User: One acidic residue stands out on this target, a helix glutamate with a nanobody loop gathered around it. The target is an antibiotic biosynthesis monooxygenase from Undibacterium. What is the starting point?
Target sequence: MFASGYYMTAELRIKDETRVDETLAALLKLASITRTEPGCRLFMLHQDVIDKQHLFLWEGWDNESALATHLAAPHTQTYFALDLTEVLLNVGTAALL
Starting nanobody: QVQLVESVGGLVQPGDSLRLSCAASGPTRSIRSTAWFRQVPGKEREFVSHINWEDDTNYADSVEGRFTISRDSAKRTVYLQMNTLAPEDTAAYYCAASVLSGVGPDKPVVYFSWGQGTLVTVSS

The predicted pose of the binder on its target:
């Protein structure tokens, strides 16, 4: 059950089909560190069962400040600098309870 | 991907006005706020103005009272009206989009998409 908070759903595309395994490893490392952030409620990476370059990211944050902190964090900036994925969609959502 | 395209800037005289536009395309529902930054070569990007989806606005002290940010949701466009321009306003102007509505508007790191920039020159 999703509690109140600030939630994001993203679709990502791995830019280089020859680097799928490398990109998954980098994203899983980002996810494991991100889950230790105090304001992170959820950070789940899913892969399309058919198109292996197509990924979904499910995020939950205490509030917008928690997400802003994550965006500024060294582990997040290190991942962005690798330039391994592009964002196809990134939308903020609220739980309907 | 969200893409942002700034209008053509220009060369103007001190005291002149100029209006910039920032047109968004792609999955623009990701955008909760839009900001303008400016950069003089050799310096860090400087926050100029910010507007969110509820039309809350924010301005840097250096431009407040002279610049006005607005948006037209039907056109998916954000505008920056720059009045009483001075030589110190000479810069490359960038628009940027964020999924955040009001947290850290002056911090470049919170923006996921940036325009290519447009040059505004105010002659001295």
């Amino acid at each position: 059950m999703f509690a109140s908070g600030y939630y994001m759903t993203a679709e990502l595309r791995i830019k280089d089909e020859t680097r799928v395994d490398e990109t998954l490893a980098a994203l899983l490392k980002l996810a494991s560190i991100t889950r230790t952030e105090p304001g992170c409620r959820l950070f789940m990476l899913h892969q399309d069962v058919i198109d292996k370059q197509h990924l979904f990211l499910w995020e939950g944050w205490d509030n917008e400040s928690a997400l802003a902190t994550h965006l500024a964090a060294p582990h997040t900036q290190t991942y962005f600098a690798l330039d391994l994925t592009e964002v196809l969609l990134n939308v903020g959502t609220a739980a309907l309870l | 991907q969200v893409q942002l395209v700034e209008s053509v800037g220009g060369l103007v005289q001190p005291g002149d006005s100029l209006r910039l536009s920032c047109a968004a395309s792609g999955p623009t529902r990701s955008i909760r706020s839009t900001a303008w930054f400016r950069q003089v070569p050799g310096k860090e990007r400087e926050f100029v103005s910010h507007i969110n989806w509820e039309d809350d606005t924010n301005y840097a002290d250096s431009v407040e009272g002279r610049f006005t940010i607005s948006r037209d949701s039907a056109k998916r466009t954000v505008y920056l009206q720059m009045n009483t321009l001075a030589p110190e306003d000479t810069a490359a102007y960038y628009c940027a989009a964020s999924v955040l509505s009001g947290v850290g508007p002056d911090k470049p790191v919170v923006y996921f998409s940036w325009g290519q920039g447009t040059l505004v020159t105010v002659s001295s």

Reply: That glutamate is the target's E64. Around it the target offers nonpolar helix residues (L67, A68, L71, A72) and a strand edge running from E86 to G92. In the starting binder, CDR3 residues S101, L100 and V103 all contact E64, while CDR1 places S30 against the target's N90. Numbering simply runs along each chain. Every structure and every binding effect discussed here is computed, not measured.

User: Start with the mutant R32Q plus V103Y. In the reference, the binder's R32 makes slight contact with the target's Y6, E64 and G92, and V103 lies against E64 and S65. What is predicted?

Reply: The double mutant is predicted to impair binding, by a large margin. The model gives no reliable placement for Q32 or Y103, so their new contacts can't be read. One plausible factor is size: tyrosine is much bulkier than valine and may not fit beside E64 and S65. The reference stays as it was.

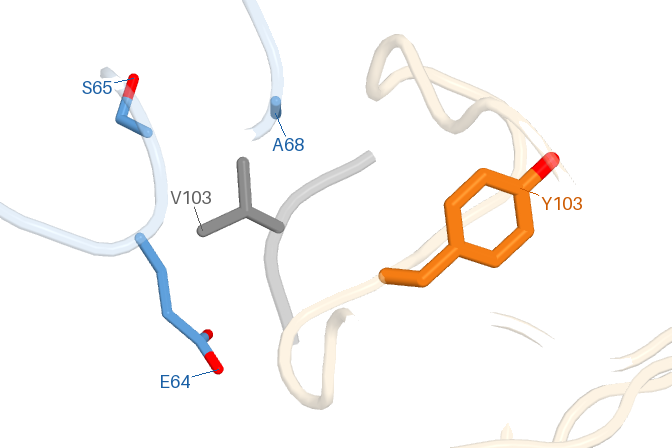
V103Y in close-up, with the old side chain gray, the new one orange and the target's E64, S65 and A68 blue. In every panel, a dashed line is a polar contact in that particular model; some don't hold up in repeat predictions, and the text doesn't count them.

User: Next, S30A with L100I. S30's side chain hydrogen-bonds to the backbone of the target's N90, and L100 sits against E64, L67 and A68.

Reply: Predicted affinity is much lower. Neither new residue is placed with confidence. Alanine has no hydroxyl, so it can't make the side-chain hydrogen bond that S30 made, which may contribute. How much L100I adds is unclear, and the reference is unchanged.

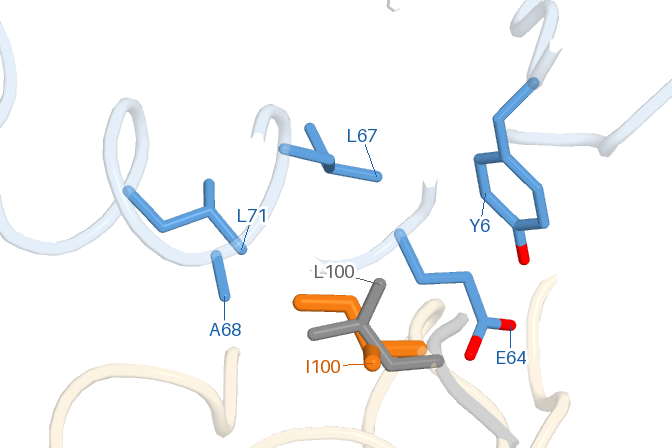
L100I in close-up, with the target's Y6, E64, L67, A68 and L71.

User: What about K107E and V109L together? K107 has no steady contact with the target, while V109 rests on the target's A72.

Reply: This mutant is a better predicted binder, and both mutations carry forward. E107 still has no steady contact. L109 keeps A72 and adds the target's Q77, probably because leucine is longer than valine. Elsewhere, the binder's R29 now meets V91 and V110 meets A68. The gain belongs to the pair, since neither mutation is tested alone.

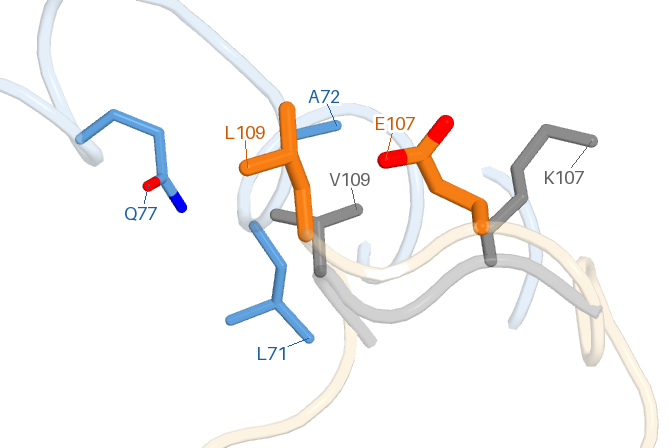
V109L and K107E in close-up, with the target's L71, A72 and Q77.

User: On that new reference, try P27W with S101D. P27 only grazes the target's L88 and L89; S101 bonds to E64 through both its backbone and its side chain.

Reply: The mutant is expected to reduce affinity. W27 gains firmer contact with L89, and the binder's Q1 gains a backbone hydrogen bond with V87. But D101 keeps only the backbone bond to E64 and sets a second negative charge near it; that repulsion may outweigh the gains. Both mutations are dropped.

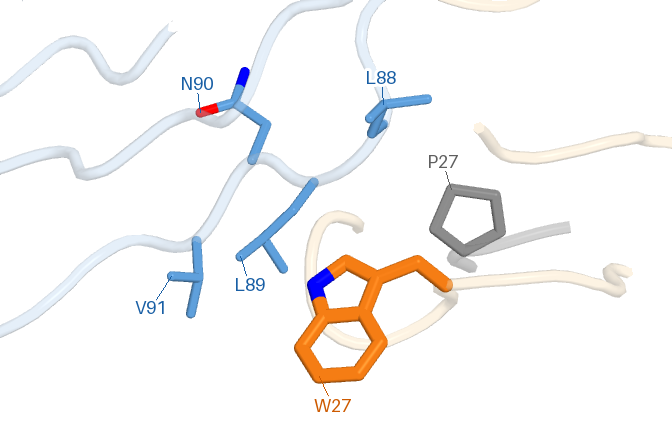
P27W in close-up, with the target's L88, L89, N90 and V91.

User: Now a triple mutant in CDR3: L100V, S101Q and V103I. In the reference, L100 also reaches the target's L71, and V103 also touches A68.

Reply: It is a far poorer predicted binder. None of the three new side chains has a trustworthy position. Valine is shorter than leucine, so V100 may cover less of the nonpolar surface formed by L67, A68 and L71. The other two mutations could matter as much. The reference holds.

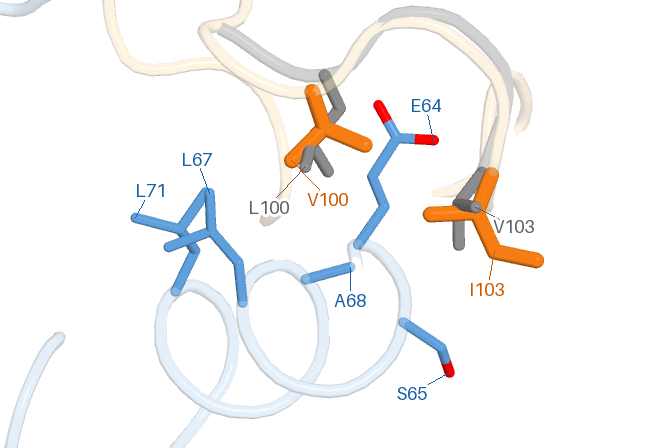
L100V and V103I in close-up, with the target's E64, S65, L67, A68 and L71.

User: And R29K with L109F? R29 lies against the target's V91, and L109 against A72 and Q77.

Reply: Predicted affinity decreases sharply. The model can't settle where K29 or F109 goes. Phenylalanine is nonpolar like leucine, so polarity is not the obvious problem at 109; its bulky, rigid ring may be. The reference keeps R29 and L109.

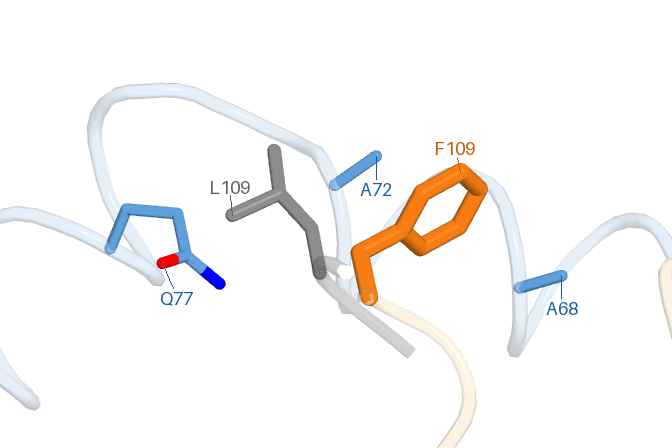
L109F in close-up, with the target's A68, A72 and Q77.

User: Consider S101H and V110E. S101 holds E64 through backbone and side chain, and V110 rests on the target's A68.

Reply: The pair is predicted to impair binding severely, with no dependable pose for either new residue. A charged glutamate is a poor match for the nonpolar A68 that V110 touches, which may be part of the cost. The share due to S101H can't be separated, and neither mutation is kept.

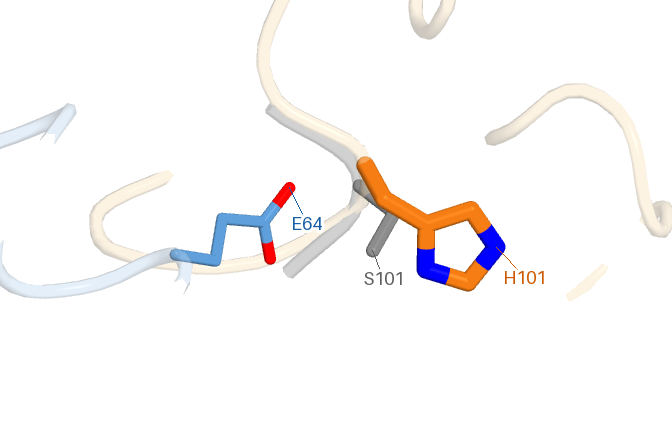
S101H in close-up, with the target's E64.

User: How does V99T with V103L do? V99 contacts the target's M8 and N90; V103 contacts E64, S65 and A68.

Reply: Predicted affinity is far lower, and the new contacts are again unresolved. Threonine is close to valine in size but carries a polar hydroxyl, perhaps less welcome against M8. The enlargement at 103 may also count. The reference does not change.

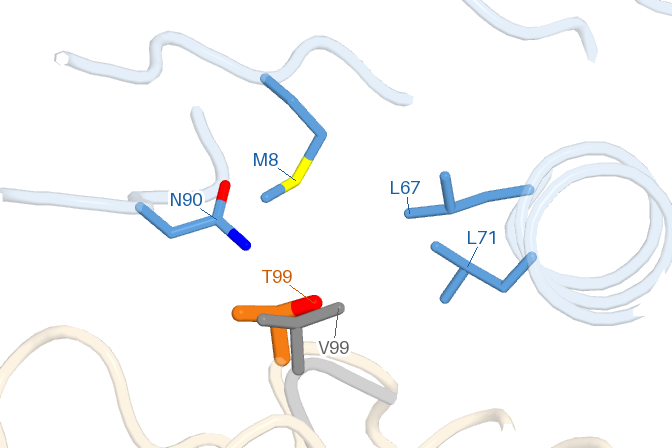
V99T in close-up, with the target's M8, L67, L71 and N90.

User: Position 103 can also shrink. What of V103A with R32Y, where R32 has only a light touch on the target's G92?

Reply: This mutant is predicted to improve binding, so Y32 and A103 join the reference. Y32's side chain hydrogen-bonds to the backbone of G92, while A103 keeps E64 but gives up S65 and A68. The new hydrogen bond may more than repay the lost contact, though the two effects are not isolated.

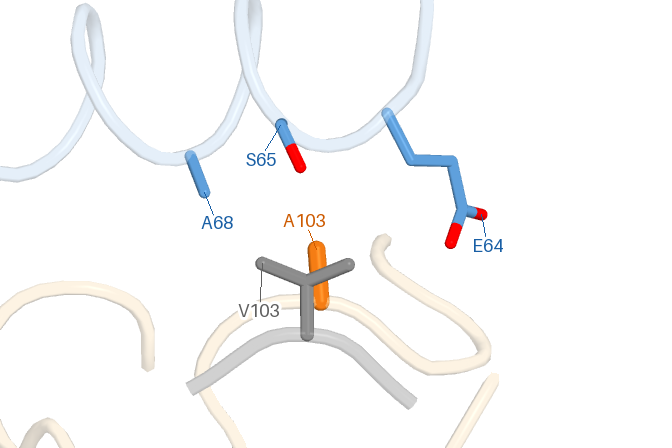
V103A in close-up, with the target's E64, S65 and A68.

User: With E64 negative, a positive charge at 101 sounds reasonable. What about S101K with L109Q?

Reply: The mutant is a much poorer predicted binder. Any attraction between K101 and E64 does not rescue it, and neither new residue is confidently placed. At 109, a polar glutamine replaces the leucine that covers the target's A72 and Q77, and may suit nonpolar A72 less well. Both mutations are set aside.

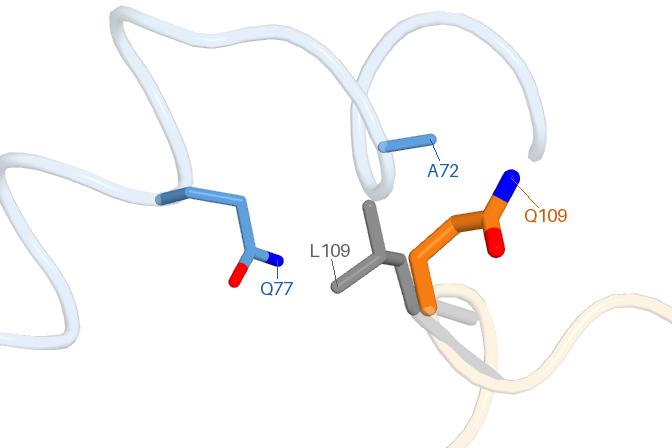
L109Q in close-up, laid onto the earlier design's pose, with the target's A72 and Q77.

User: Then arginine: S101R, paired with S30A. S30 now both bonds to the backbone of the target's N90 and lies against that residue.

Reply: Predicted affinity falls by a large amount. The new positions can't be modelled reliably. As before, A30 lacks the hydroxyl behind the bond to N90, a likely though unproven part of the loss. A positive charge near E64 again brings no predicted benefit in this combination, and S30 and S101 remain.

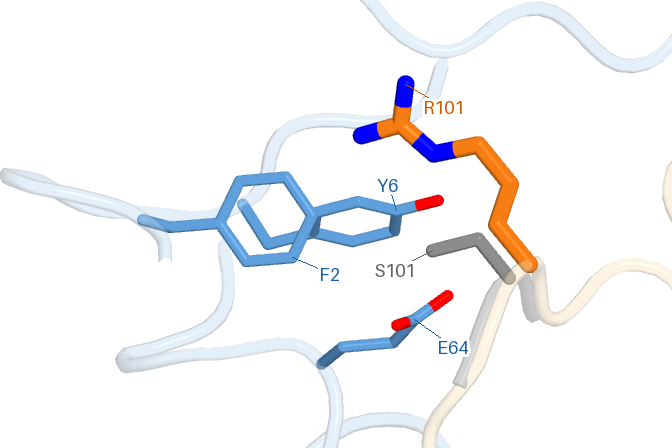
S101R in close-up, with the target's F2, Y6 and E64.

User: What about R29Y with G102D? R29 touches the target's L89 and V91, and G102 makes a backbone hydrogen bond to E64.

Reply: It is a poorer predicted binder. D102 keeps the backbone bond but brings a negative charge close to E64, probably unfavorably. Y29 retains L89 and loses V91. Y32 now also rests on G92, but Q1's backbone bond to E86, S30's contact with N90's surface and S101's side-chain bond to E64 disappear. The reference stands.

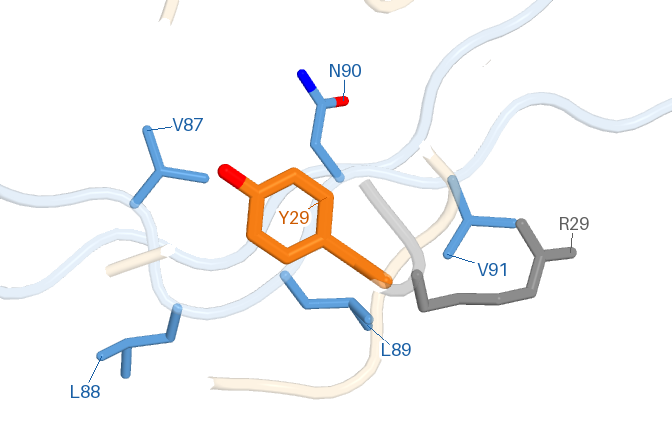
R29Y in close-up, with the target's V87, L88, L89, N90 and V91.

User: Now L100N with V110L. L100 covers the target's E64, L67, A68 and L71; V110 meets A68 and L71.

Reply: The double mutant is expected to reduce affinity greatly, with neither residue placed convincingly. Asparagine is polar where L100 faces mostly nonpolar side chains, a plausible mismatch. V110L stays nonpolar, so its contribution is harder to judge. Neither is carried forward.

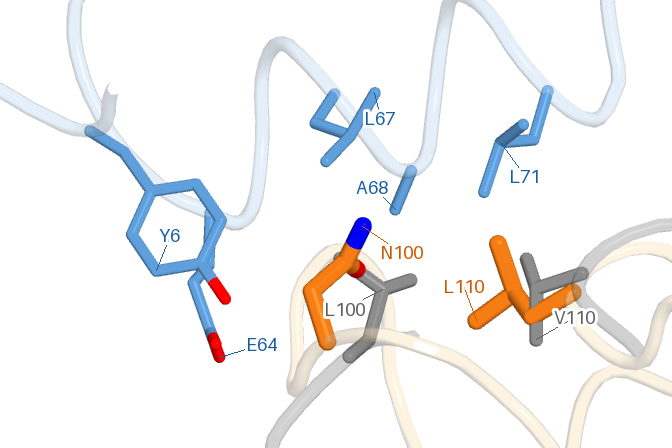
L100N and V110L in close-up, laid onto the earlier design's pose, with the target's Y6, E64, L67, A68 and L71.

User: How about S30A with A103M, where A103 sits against E64?

Reply: Predicted affinity drops heavily, and the model offers no firm position for either side chain. Methionine is much larger than alanine and may crowd the space near E64. Losing S30's hydroxyl could hurt as well, so the blame can't be divided. The reference remains.

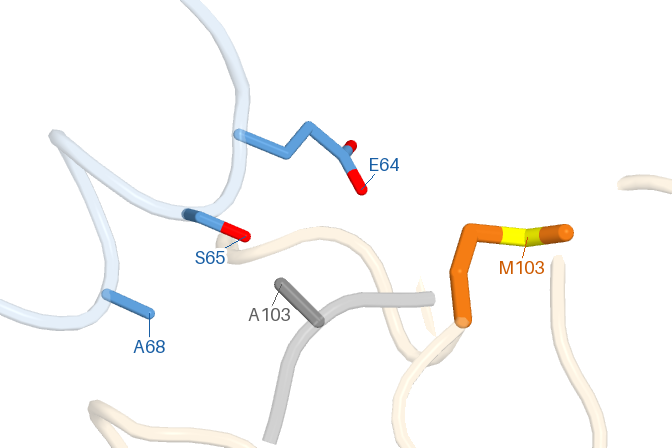
A103M in close-up, laid onto the earlier design's pose, with the target's E64, S65 and A68.

User: Threonine keeps a hydroxyl. Does S30T work alongside P27I, given that P27 just grazes the target's V87 and L88?

Reply: No, the mutant is predicted to impair binding strongly. T30 keeps the side-chain bond to N90's backbone but loses its other contact with N90, and I27 has no steady contact. R29 gains V87 and a hydrogen bond to N90 but leaves L89, while Q1 loses its backbone bond to E86. These mixed changes don't clearly explain so large a drop. Both mutations are rejected.

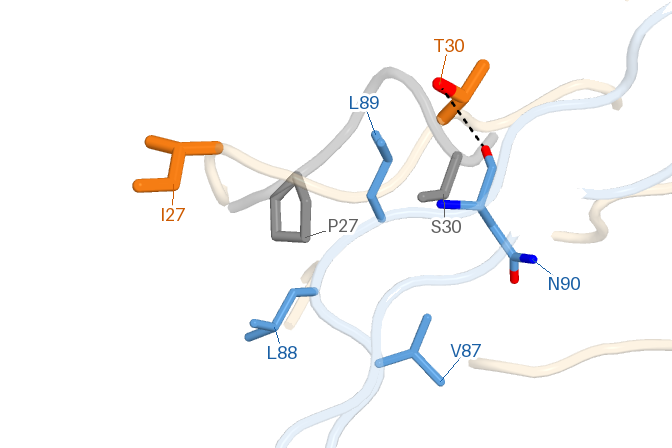
S30T and P27I in close-up, with the target's V87, L88, L89 and N90.

User: And P27H with Y32S? Y32 is the residue bonded to the backbone of G92.

Reply: It is a far poorer predicted binder. S32 makes no steady contact; serine is much smaller than tyrosine and may simply not reach. H27 only skims L88 and L89. Also gone are Q1's backbone bond to E86, R29's contact with L89 and S30's contact with N90's surface. Y32 and P27 stay.

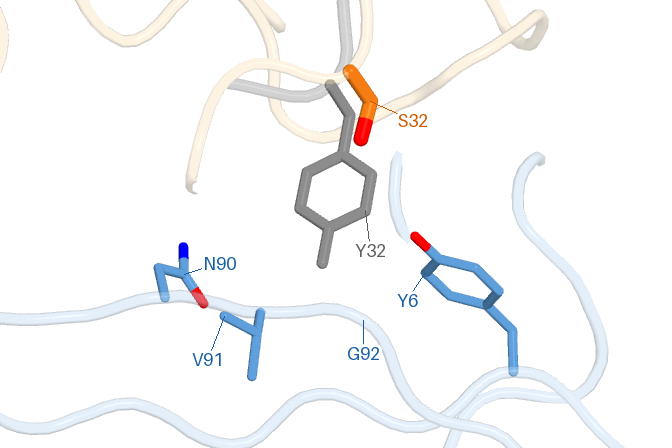
Y32S in close-up, with the target's Y6, N90, V91 and G92.

User: What if position 32 returns to arginine, as Y32R, together with A103E?

Reply: Predicted affinity is much lower, and the model is unsure of both new residues. E103 would put a negative charge where A103 touches the negative E64, so repulsion is a reasonable suspect. Y32R also puts the established bond to G92 at risk. The reference is untouched.

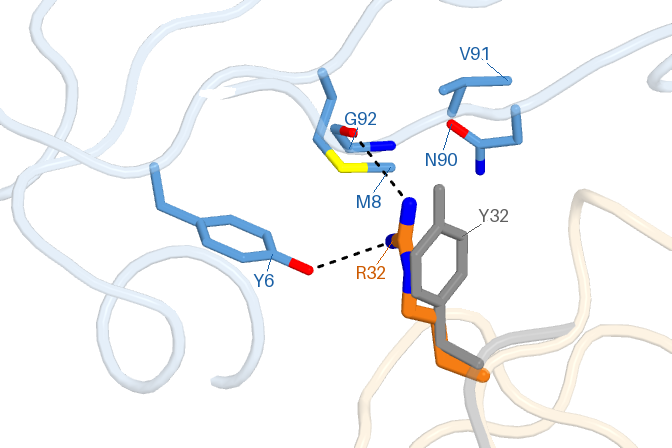
Y32R in close-up, with the target's Y6, M8, N90, V91 and G92.

User: Next, S30R, G102N and G104L together. G104 has no steady contact in the reference.

Reply: The triple mutant is predicted to enhance affinity, and all three mutations enter the reference. R30 makes a backbone hydrogen bond and a further hydrogen bond to N90, and also lies against N90 and V87; its greater length may help it reach both. N102 keeps the backbone bond to E64, and L104 newly covers A68. S101 loses its side-chain bond to E64. No single mutation can claim the gain.

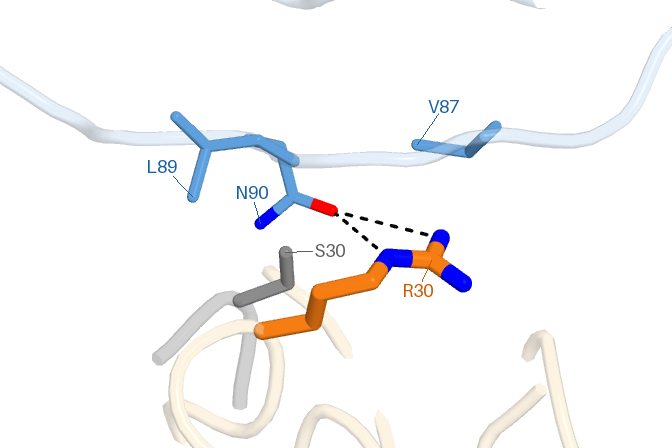
S30R in close-up, with the target's V87, L89 and N90.

User: Then three isoleucines: V99I, L100I and L109I. L109 now adds a backbone hydrogen bond to Q77 to its contacts with A72 and Q77.

Reply: Predicted affinity decreases by a wide margin, with no reliable pose for the new residues. All three stay nonpolar, so polarity is an unlikely cause; the different side-chain shape may be, but the contacts can't confirm it. The reference keeps V99, L100 and L109.

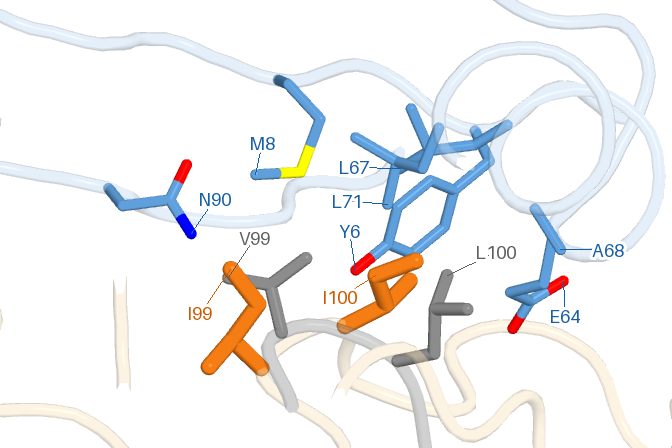
L100I and V99I in close-up, with the target's Y6, M8, E64, L67, A68, L71 and N90.

User: Which design comes out best overall?

Reply: The reference carrying S30R, R32Y, G102N, V103A, G104L, K107E and V109L. It is a far better predicted binder than the starting design, though real binding remains unknown.
Final nanobody: QVQLVESVGGLVQPGDSLRLSCAASGPTRRIYSTAWFRQVPGKEREFVSHINWEDDTNYADSVEGRFTISRDSAKRTVYLQMNTLAPEDTAAYYCAASVLSNALPDEPLVYFSWGQGTLVTVSS

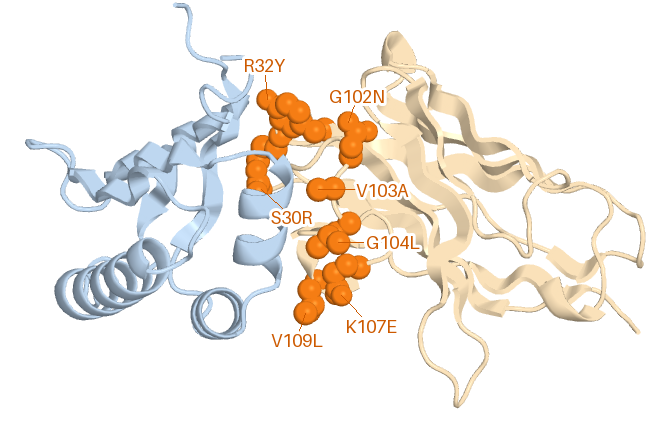
The whole final complex, with the target pale blue, the binder pale orange and the side chains that differ from the start shown as orange spheres.

User: So what does this target want from a binder?

Reply: The predictions favor three things, with the caution that mutations were always tested in combination.

Around E64, they favor a compact loop that bonds through its backbone, as S101, N102 and A103 do. Keep 101 as serine: acidic, basic and larger polar replacements all appear in poorer mutants. Avoid acid at 102, and keep 103 small, since every larger residue tried in place of valine or alanine there accompanies a large loss.

Over the helix, they favor nonpolar side chains of the right shape: L100 across L67, A68 and L71, L104 on A68, and L109 on A72 and Q77. Polar, shorter, aromatic or isoleucine replacements at 100 or 109 fare badly in their combinations. V99, facing M8 and N90, and V110 are also best left alone on this evidence.

Along the strand edge, they favor a residue at 30 that can hydrogen-bond to N90. Arginine appears in the best design and serine serves before it, while alanine always accompanies a large loss. Threonine does too, despite keeping its bond, so bonding alone is not enough. At 32, tyrosine suits G92's backbone. Replacements for P27 and R29 bring no predicted gain, and E107 touches nothing steadily, so its value stays open.